# Side-chain replacements in a minibinder against a bacterial cupin protein

The target is a bacterial cupin type-2 domain-containing protein, and the sequence here may be just one domain of it. The binding site is mostly strands and loops, and the binder is a helical miniprotein of 70 residues.

Target sequence: MIKKAKDLPIDLEPNLKGGKDTVRIVNILQKNEMYGTGRLFGVSIIPPGGSIGQHTHVGDFETYYILKGKALVNDNGNICELGPGDMTQCKEGDFHSIENIGDVDLEYLAVILYSVKE

Starting binder: GKVLSLEEILERVPSNLRDDIEHLFERAPIIKERGIEVDSPEAIKGALGTDDPEIVKNVLEAVQEKLANQ

Predicted starting complex, target first:
Amino acid sequence: MIKKAKDLPIDLEPNLKGGKDTVRIVNILQKNEMYGTGRLFGVSIIPPGGSIGQHTHVGDFETYYILKGKALVNDNGNICELGPGDMTQCKEGDFHSIENIGDVDLEYLAVILYSVKE
Amino acid sequence: GKVLSLEEILERVPSNLRDDIEHLFERAPIIKERGIEVDSPEAIKGALGTDDPEIVKNVLEAVQEKLANQ
């Protein structure tokens, strides 16, 4: 399977999890292309001052890998500024939030995988 | 009250909650089997990132009904 960037589906998520502004999610894989292993594999784009509100991962976990911009992440109470090349993982059962504290769009790879029975 | 079906709930909520609600409903039995709380108001509020009492109530009841039928 090959997709060109212009053909990737984009979801618009206003006030995601009670956050600010609209998050754009560029889906690299659709859920039905993840073979039941997860539900998100894409690039999230957050405008300056935008955010995704605090939420808890239940039955899954989420990893961010920062591509561009400057983020303020709250990972289960641990607050840190992240830039390009930095990562954060919200473990199953933990909560997190993310805010764009820079002056350009924040872009990061976001992957949600299911926690599975071993 | 009547327990709403997943489809009825998804028609009544903001679109940005749909994936999370489907996730909870679909995977609740597996989540509970792993010892993770999924059938309380606090778990639903946390997972959805909302305090909306109608959404929380409807999702919680749907999850509880699904678990009772396992």

All structures and binding outcomes here are computer predictions, not measurements.

Binder helix 2 makes most of the starting interface. Its charged side chains pair with target K17, K31, R39, E92 and K117, while its H23 hydrogen bonds to target D60 and the backbone of target V58. Binder L24, I31, V38 and A47 gather around that valine, and helix 3 adds hydrogen bonds through its backbone. Each mutant is built on and compared with the working design, meaning the best one so far.

## 1. R34N

With R34N, computed binding goes down. Binder R34, in helix 2, forms a salt bridge with target E92, rests against S115 and hydrogen bonds to the V116 backbone. Asparagine is neutral, short and polar, so it probably offers neither the reach for those bonds nor much nonpolar surface in exchange. That is an inference, since the mutant has no reliable bound structure.

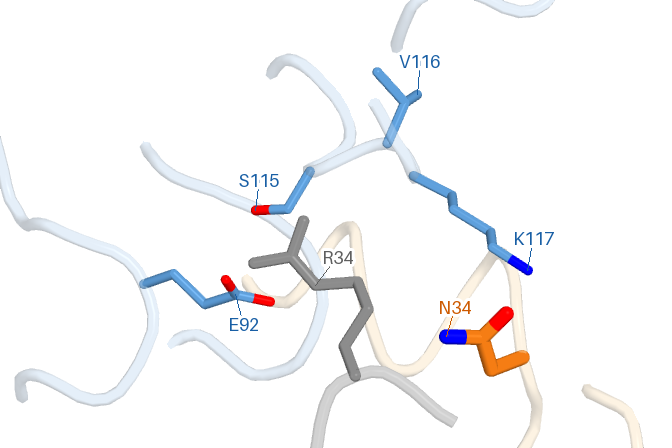
R34N laid onto the working design's pose, with the old side chain in gray, the new one in orange, and target E92, S115, V116 and K117 in blue. These views use one predicted model apiece and draw its polar contacts as dashes; a bond that most other predictions lack is treated as absent in the text.

## 2. N16K and G49W

The mutant carrying N16K and G49W scores below the working design. Binder N16, in helix 2, hydrogen bonds to the backbone of target P14, while loop residue G49 only grazes target K17, G18, Q54 and H55. Lysine may lose the hydrogen bond, and tryptophan may crowd the loop. The mutant's placement is uncertain, and neither replacement can be singled out.

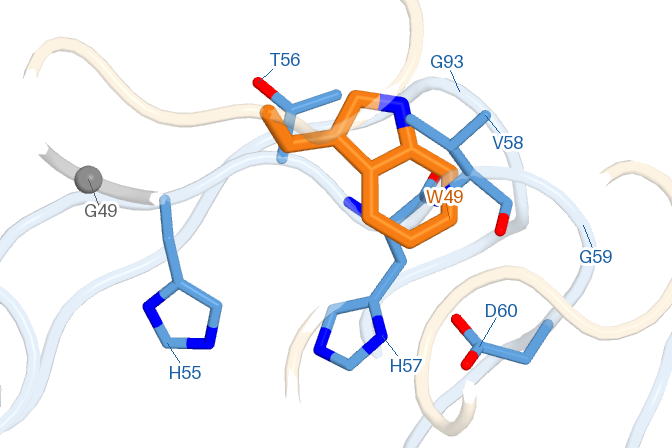
G49W overlaid on the working design's pose, near target H55 through D60 and G93.

## 3. D20M

D20M lowers computed binding. In helix 2, binder D20 makes salt bridges with target K17 and R39. The new contacts are uncertain, but methionine has no charge to offer these basic side chains, which is the likely cost.

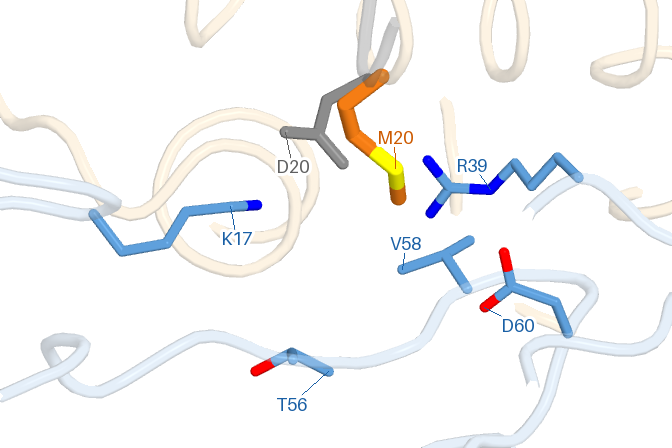
D20M placed on the working design's pose, with target K17, R39, T56, V58 and D60.

## 4. L48Y

L48Y scores below the working design. Binder L48, in helix 3, only brushes target K17, and the mutant cannot be placed with confidence, so the contacts do not explain the drop. Perhaps the bulkier, more polar ring disturbs the binder's own packing.

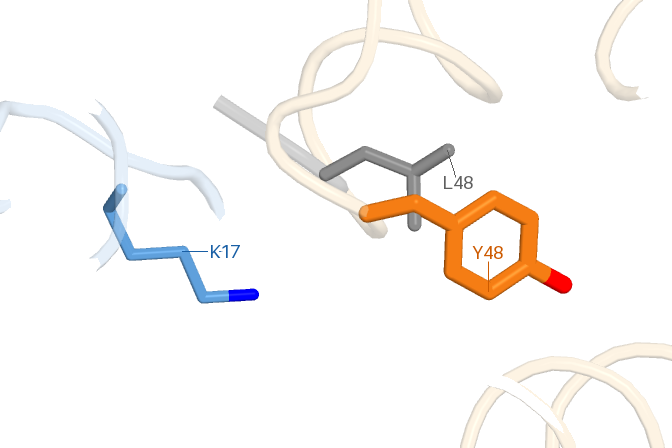
L48Y shown with target K17.

## 5. E33F and L48K

Making E33F and L48K together sends computed binding down. Binder E33, in helix 2, lies against target K117 and forms a salt bridge that phenylalanine cannot make. Lysine at binder position 48 could also bring positive charge near target K17. Either or both may matter, and there is no dependable complex to inspect.

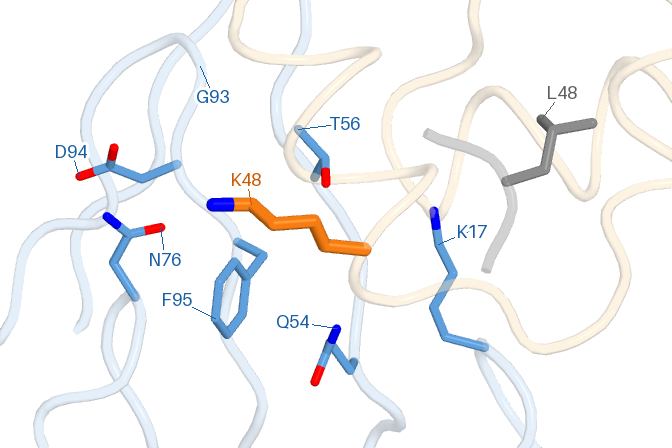
L48K overlaid on the working design's pose, with target residues including K17, Q54, T56 and F95.

## 6. E33D

Computed binding falls with E33D. Aspartate keeps the negative charge but is one methylene shorter, so it may reach target K117 less easily. The mutant's binding geometry is unresolved, which leaves this tentative.

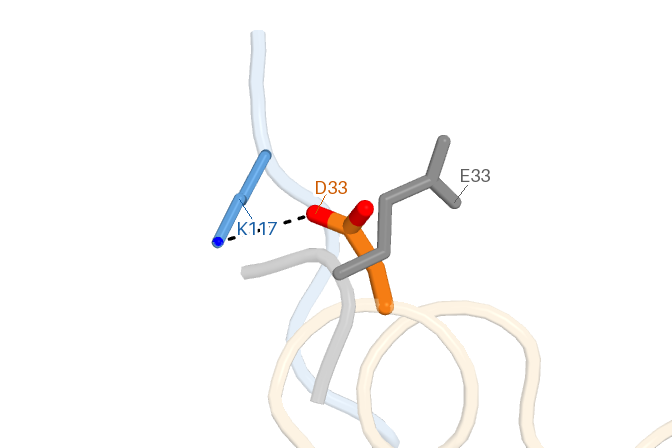
E33D shown with target K117.

## 7. L24W and E26D

The pair L24W and E26D scores below the working design. Both sit in helix 2, where L24 touches target V58 and E26 pairs with target K31. Tryptophan could be too large for the cluster around the valine, and aspartate too short for the salt bridge. The prediction gives no trustworthy pose, and the two effects cannot be separated.

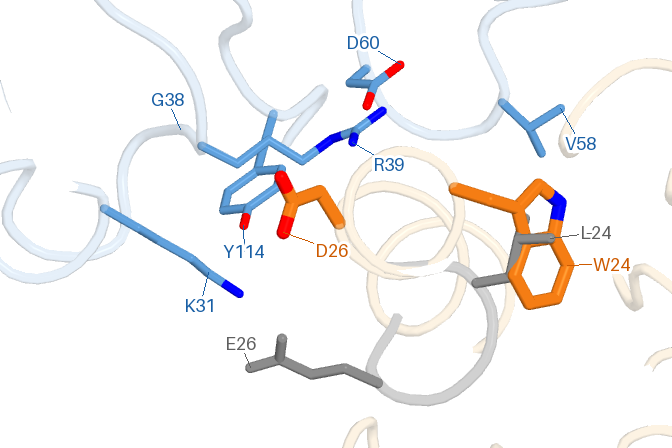
L24W and E26D laid onto the working design's pose, with target residues including K31, R39, V58 and Y114.

## 8. G46S

G46S takes computed binding down, so the starting sequence remains the working design. Binder G46, in helix 3, makes a backbone-to-backbone hydrogen bond with target T56. Glycine lets main chains approach closely, and even a small side chain may hinder that. Where the serine sits in this mutant is unclear.

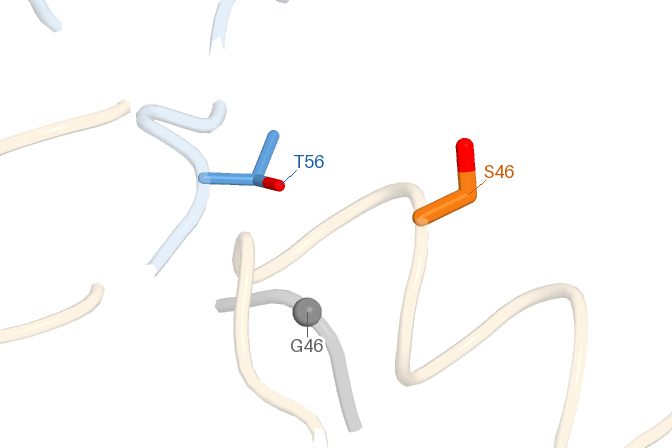
G46S placed on the working design's pose beside target T56.

## 9. R34K

With R34K, computed binding goes up sharply, and this mutant becomes the working design. The lysine lies against target V116, giving up arginine's salt bridge to E92, its contact with S115 and its hydrogen bond to the V116 backbone. Binder H23 also loses its contact with target G59.

The contacts alone do not account for so large a gain. One reading is that this spot favors nonpolar contact with the valine, which lysine's methylene chain supplies and the short asparagine of mutant 1 presumably cannot.

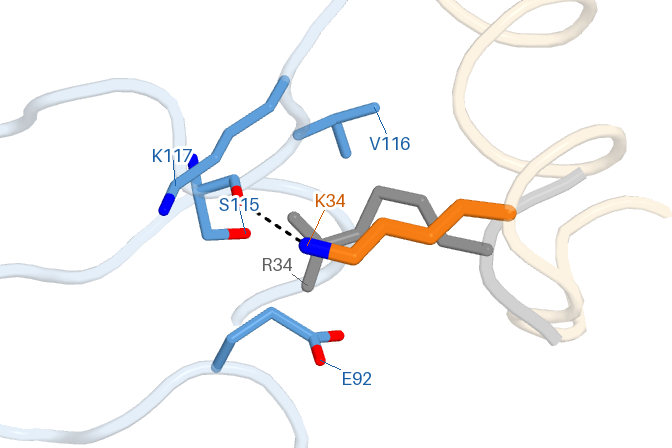
R34K shown with target E92, S115, V116 and K117.

## 10. I30E and V63I

Combining I30E with V63I gives a mutant that scores far below the working design and has no well-defined binding mode. Binder I30, in helix 2, rests on target V116, whereas V63, in helix 4, has no consistent target contact. Glutamate may remove useful nonpolar contact, or the larger isoleucine at 63 may strain the binder's fold.

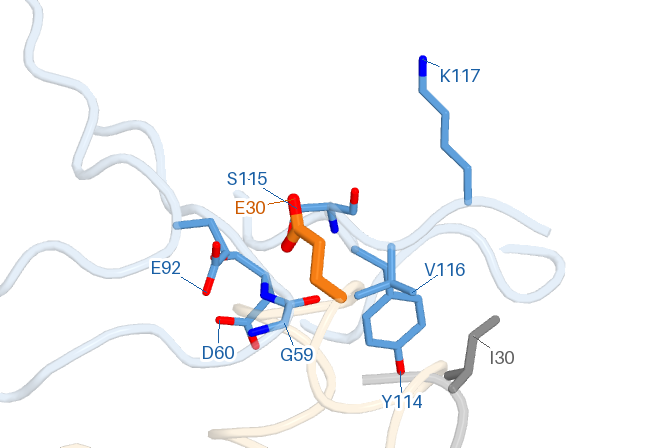
I30E overlaid on the working design's pose, with target residues including E92 and Y114 through K117.

## 11. V38I and A47Y

Computed binding drops steeply with V38I and A47Y. Binder loop residue 38 still touches target V58. In helix 3, residue 47 keeps its backbone hydrogen bond to target K17, and the tyrosine now also presses on V58.

Meanwhile, binder H23 loses its hydrogen bond to the target V58 backbone and its packing against D60. Extra bulk around the valine plausibly shifts the histidine out of place, though which replacement does so is unknown. A replacement can keep its own contacts while a nearby residue pays the price.

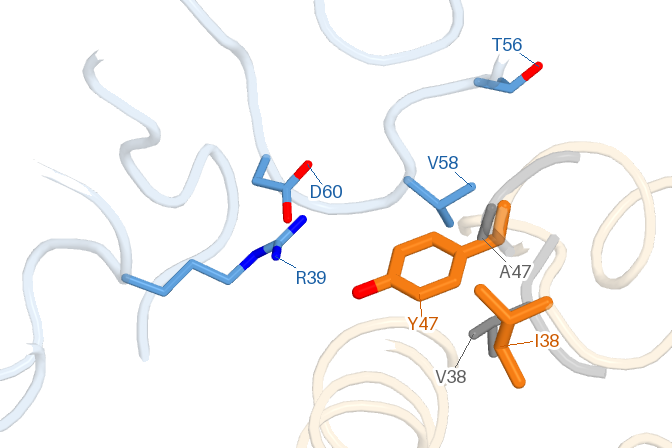
A47Y and V38I shown with target R39, T56, V58 and D60.

## 12. R27G and L48F

R27G with L48F scores far below the working design. Binder R27 lies against target Y114, and glycine removes that side chain while probably destabilizing helix 2. Phenylalanine at binder position 48, near target K17, may share whatever hurts tyrosine there. With no credible pose for this double mutant, both remain suspects.

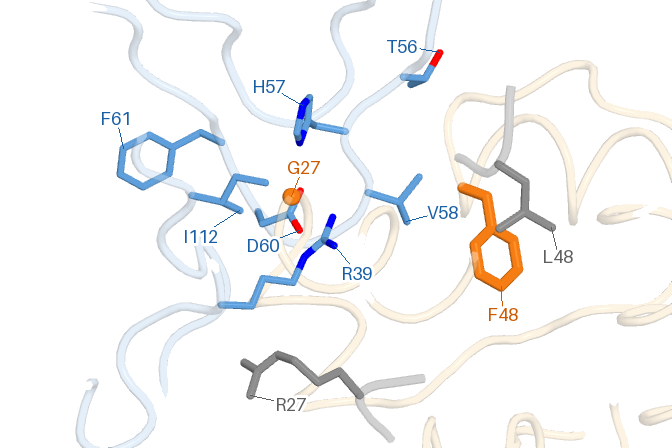
R27G and L48F laid onto the working design's pose, with target residues including R39, T56, V58 and D60.

## 13. I30E and K34L

I30E with K34L scores far above the working design, and both replacements are carried forward. Where binder K34 touches only target V116, leucine fits along S115, V116 and K117. Binder E30 gives up isoleucine's contact with V116 and finds no steady partner on the target.

The broader packing suggests that leucine suits this loop, in line with the nonpolar reading of mutant 9, but no mutant isolates it. I30E also appears in the large loss of mutant 10, so either its effect depends on its neighbors or the accompanying replacements drive the results.

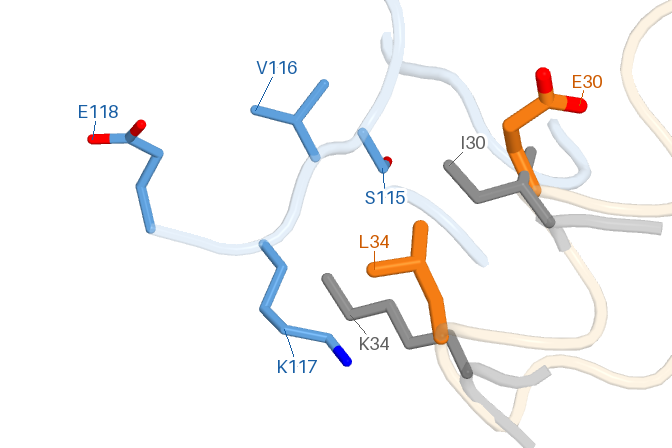
K34L and I30E shown with target S115, V116, K117 and E118.

## 14. G46S

Made on the new working design, G46S lowers computed binding. Binder S46 retains the backbone hydrogen bond to target T56, so losing that bond is not the explanation. Serine does worse in both backgrounds, which hints at a steric or conformational preference for glycine that the contacts do not reveal.

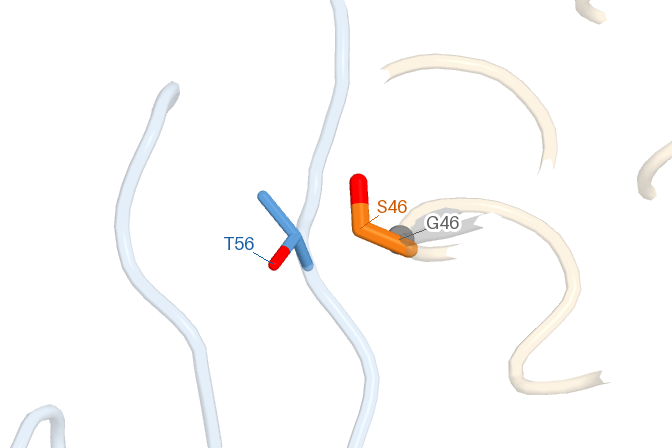
G46S shown with target T56.

## 15. L24Q and G46S

Together, L24Q and G46S bring computed binding far down. Glutamine puts a polar amide where binder L24 meets the nonpolar side chain of target V58, and the binder no longer settles into a clear position. The loss exceeds that of G46S alone, suggesting that L24Q adds a penalty, at least alongside the serine.

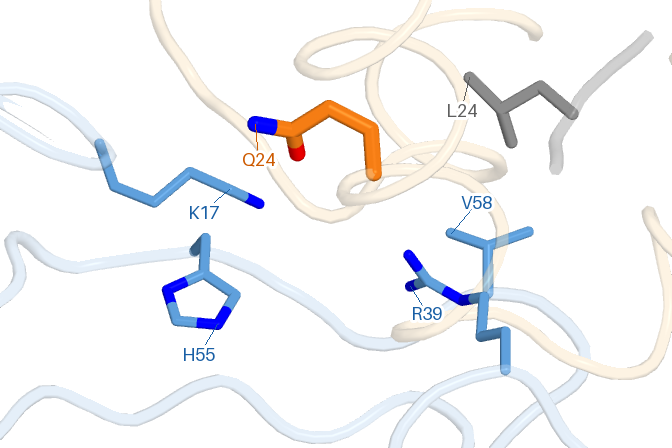
L24Q placed on the working design's pose, with target K17, R39, H55 and V58.

## 16. L24S

L24S by itself scores far below the working design, which isolates binder position 24. Although the new arrangement is uncertain, serine is probably too small and polar to cover target V58. Taken with the tryptophan and glutamine double mutants, this points to a medium-sized hydrophobic side chain.

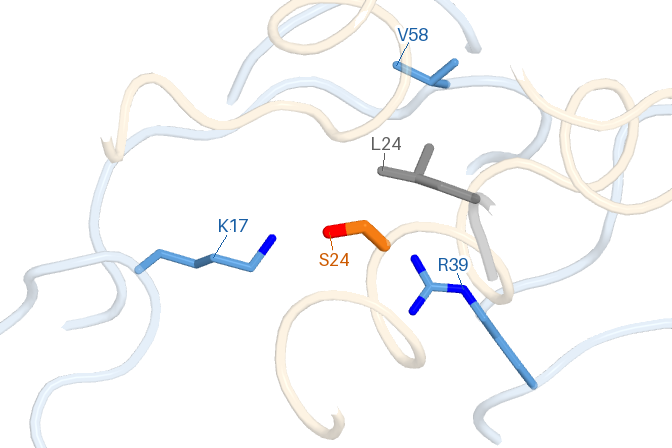
L24S overlaid on the working design's pose, with target K17, R39 and V58.

## 17. D20Y and G49D

Computed binding goes down sharply with D20Y and G49D. Tyrosine cannot reproduce the salt bridges from binder D20 to target K17 and R39. Aspartate at binder position 49 adds charge and may restrict a loop that skims target K17, Q54 and H55. No convincing complex emerges, and any attraction from the new acid is evidently not enough to compensate.

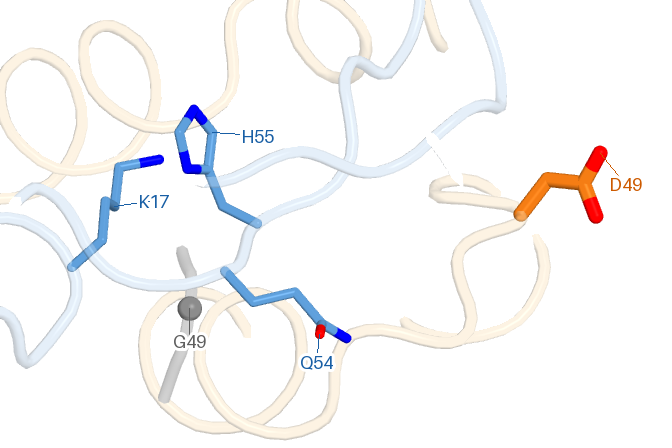
G49D laid onto the working design's pose, with target K17, Q54 and H55.

## 18. D19N and D20G

The mutant with D19N and D20G scores far below the working design. Binder D19, in helix 2, sits close to the like charge of target E13, so neutralizing it could relieve repulsion. D20G, however, removes the partner of target K17 and R39 and puts glycine in a helix. The pose is unreliable, but losing D20 likely dominates, and the effect of D19N alone stays unknown.

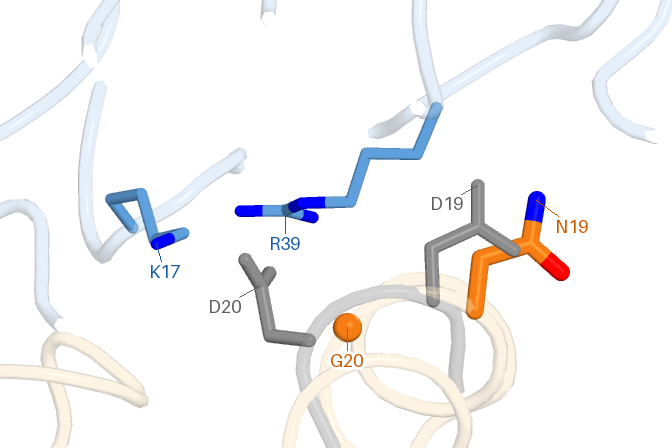
D19N and D20G placed on the working design's pose, with target K17 and R39.

## The final design and what the target wants

The best design is mutant 13, which differs from the start by I30E and R34L. Its computed binding is far above the starting binder's, and its interface is predicted with confidence.

Final binder: GKVLSLEEILERVPSNLRDDIEHLFERAPEIKELGIEVDSPEAIKGALGTDDPEIVKNVLEAVQEKLANQ

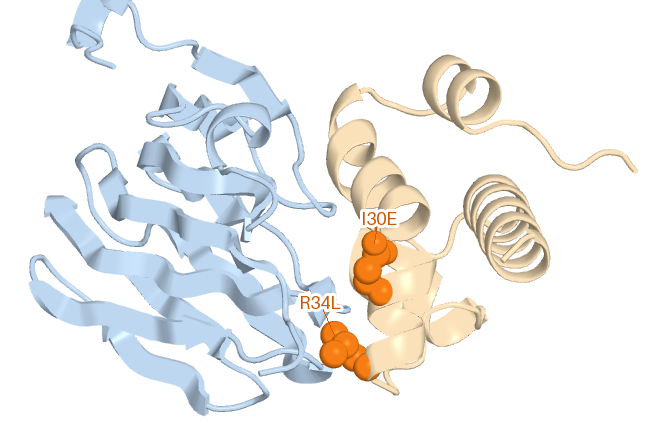
The whole final complex, with the target in pale blue, the binder in pale orange, and the side chains changed by I30E and R34L as orange spheres.

The predictions favor an acid at binder position 20, facing target K17 and R39, and a compact hydrophobic cluster of binder L24, I31, V38 and A47 around target V58. They also favor glycine at binder position 46, against the target T56 backbone. At binder position 34, they favor aliphatic contact with the target loop from S115 to K117, with leucine doing best in the company of E30.

Binder H23 is never replaced, but its hydrogen bonds to target D60 and the V58 backbone look worth preserving. So do binder N16 against the backbone of target P14 and N15, binder E26 against target K31, and binder R27 on target Y114, although those positions change only in double mutants. Binder L48 is preferred to tyrosine. E33 is preferred to aspartate in the starting binder, though its salt bridge is absent from the final interface.

The predictions argue against removing the charge at 20, putting a small or polar residue at 24, or using asparagine at 34 or serine at 46. Added bulk around target V58 and replacements at binder G49 also fare poorly, on the weaker evidence of double mutants.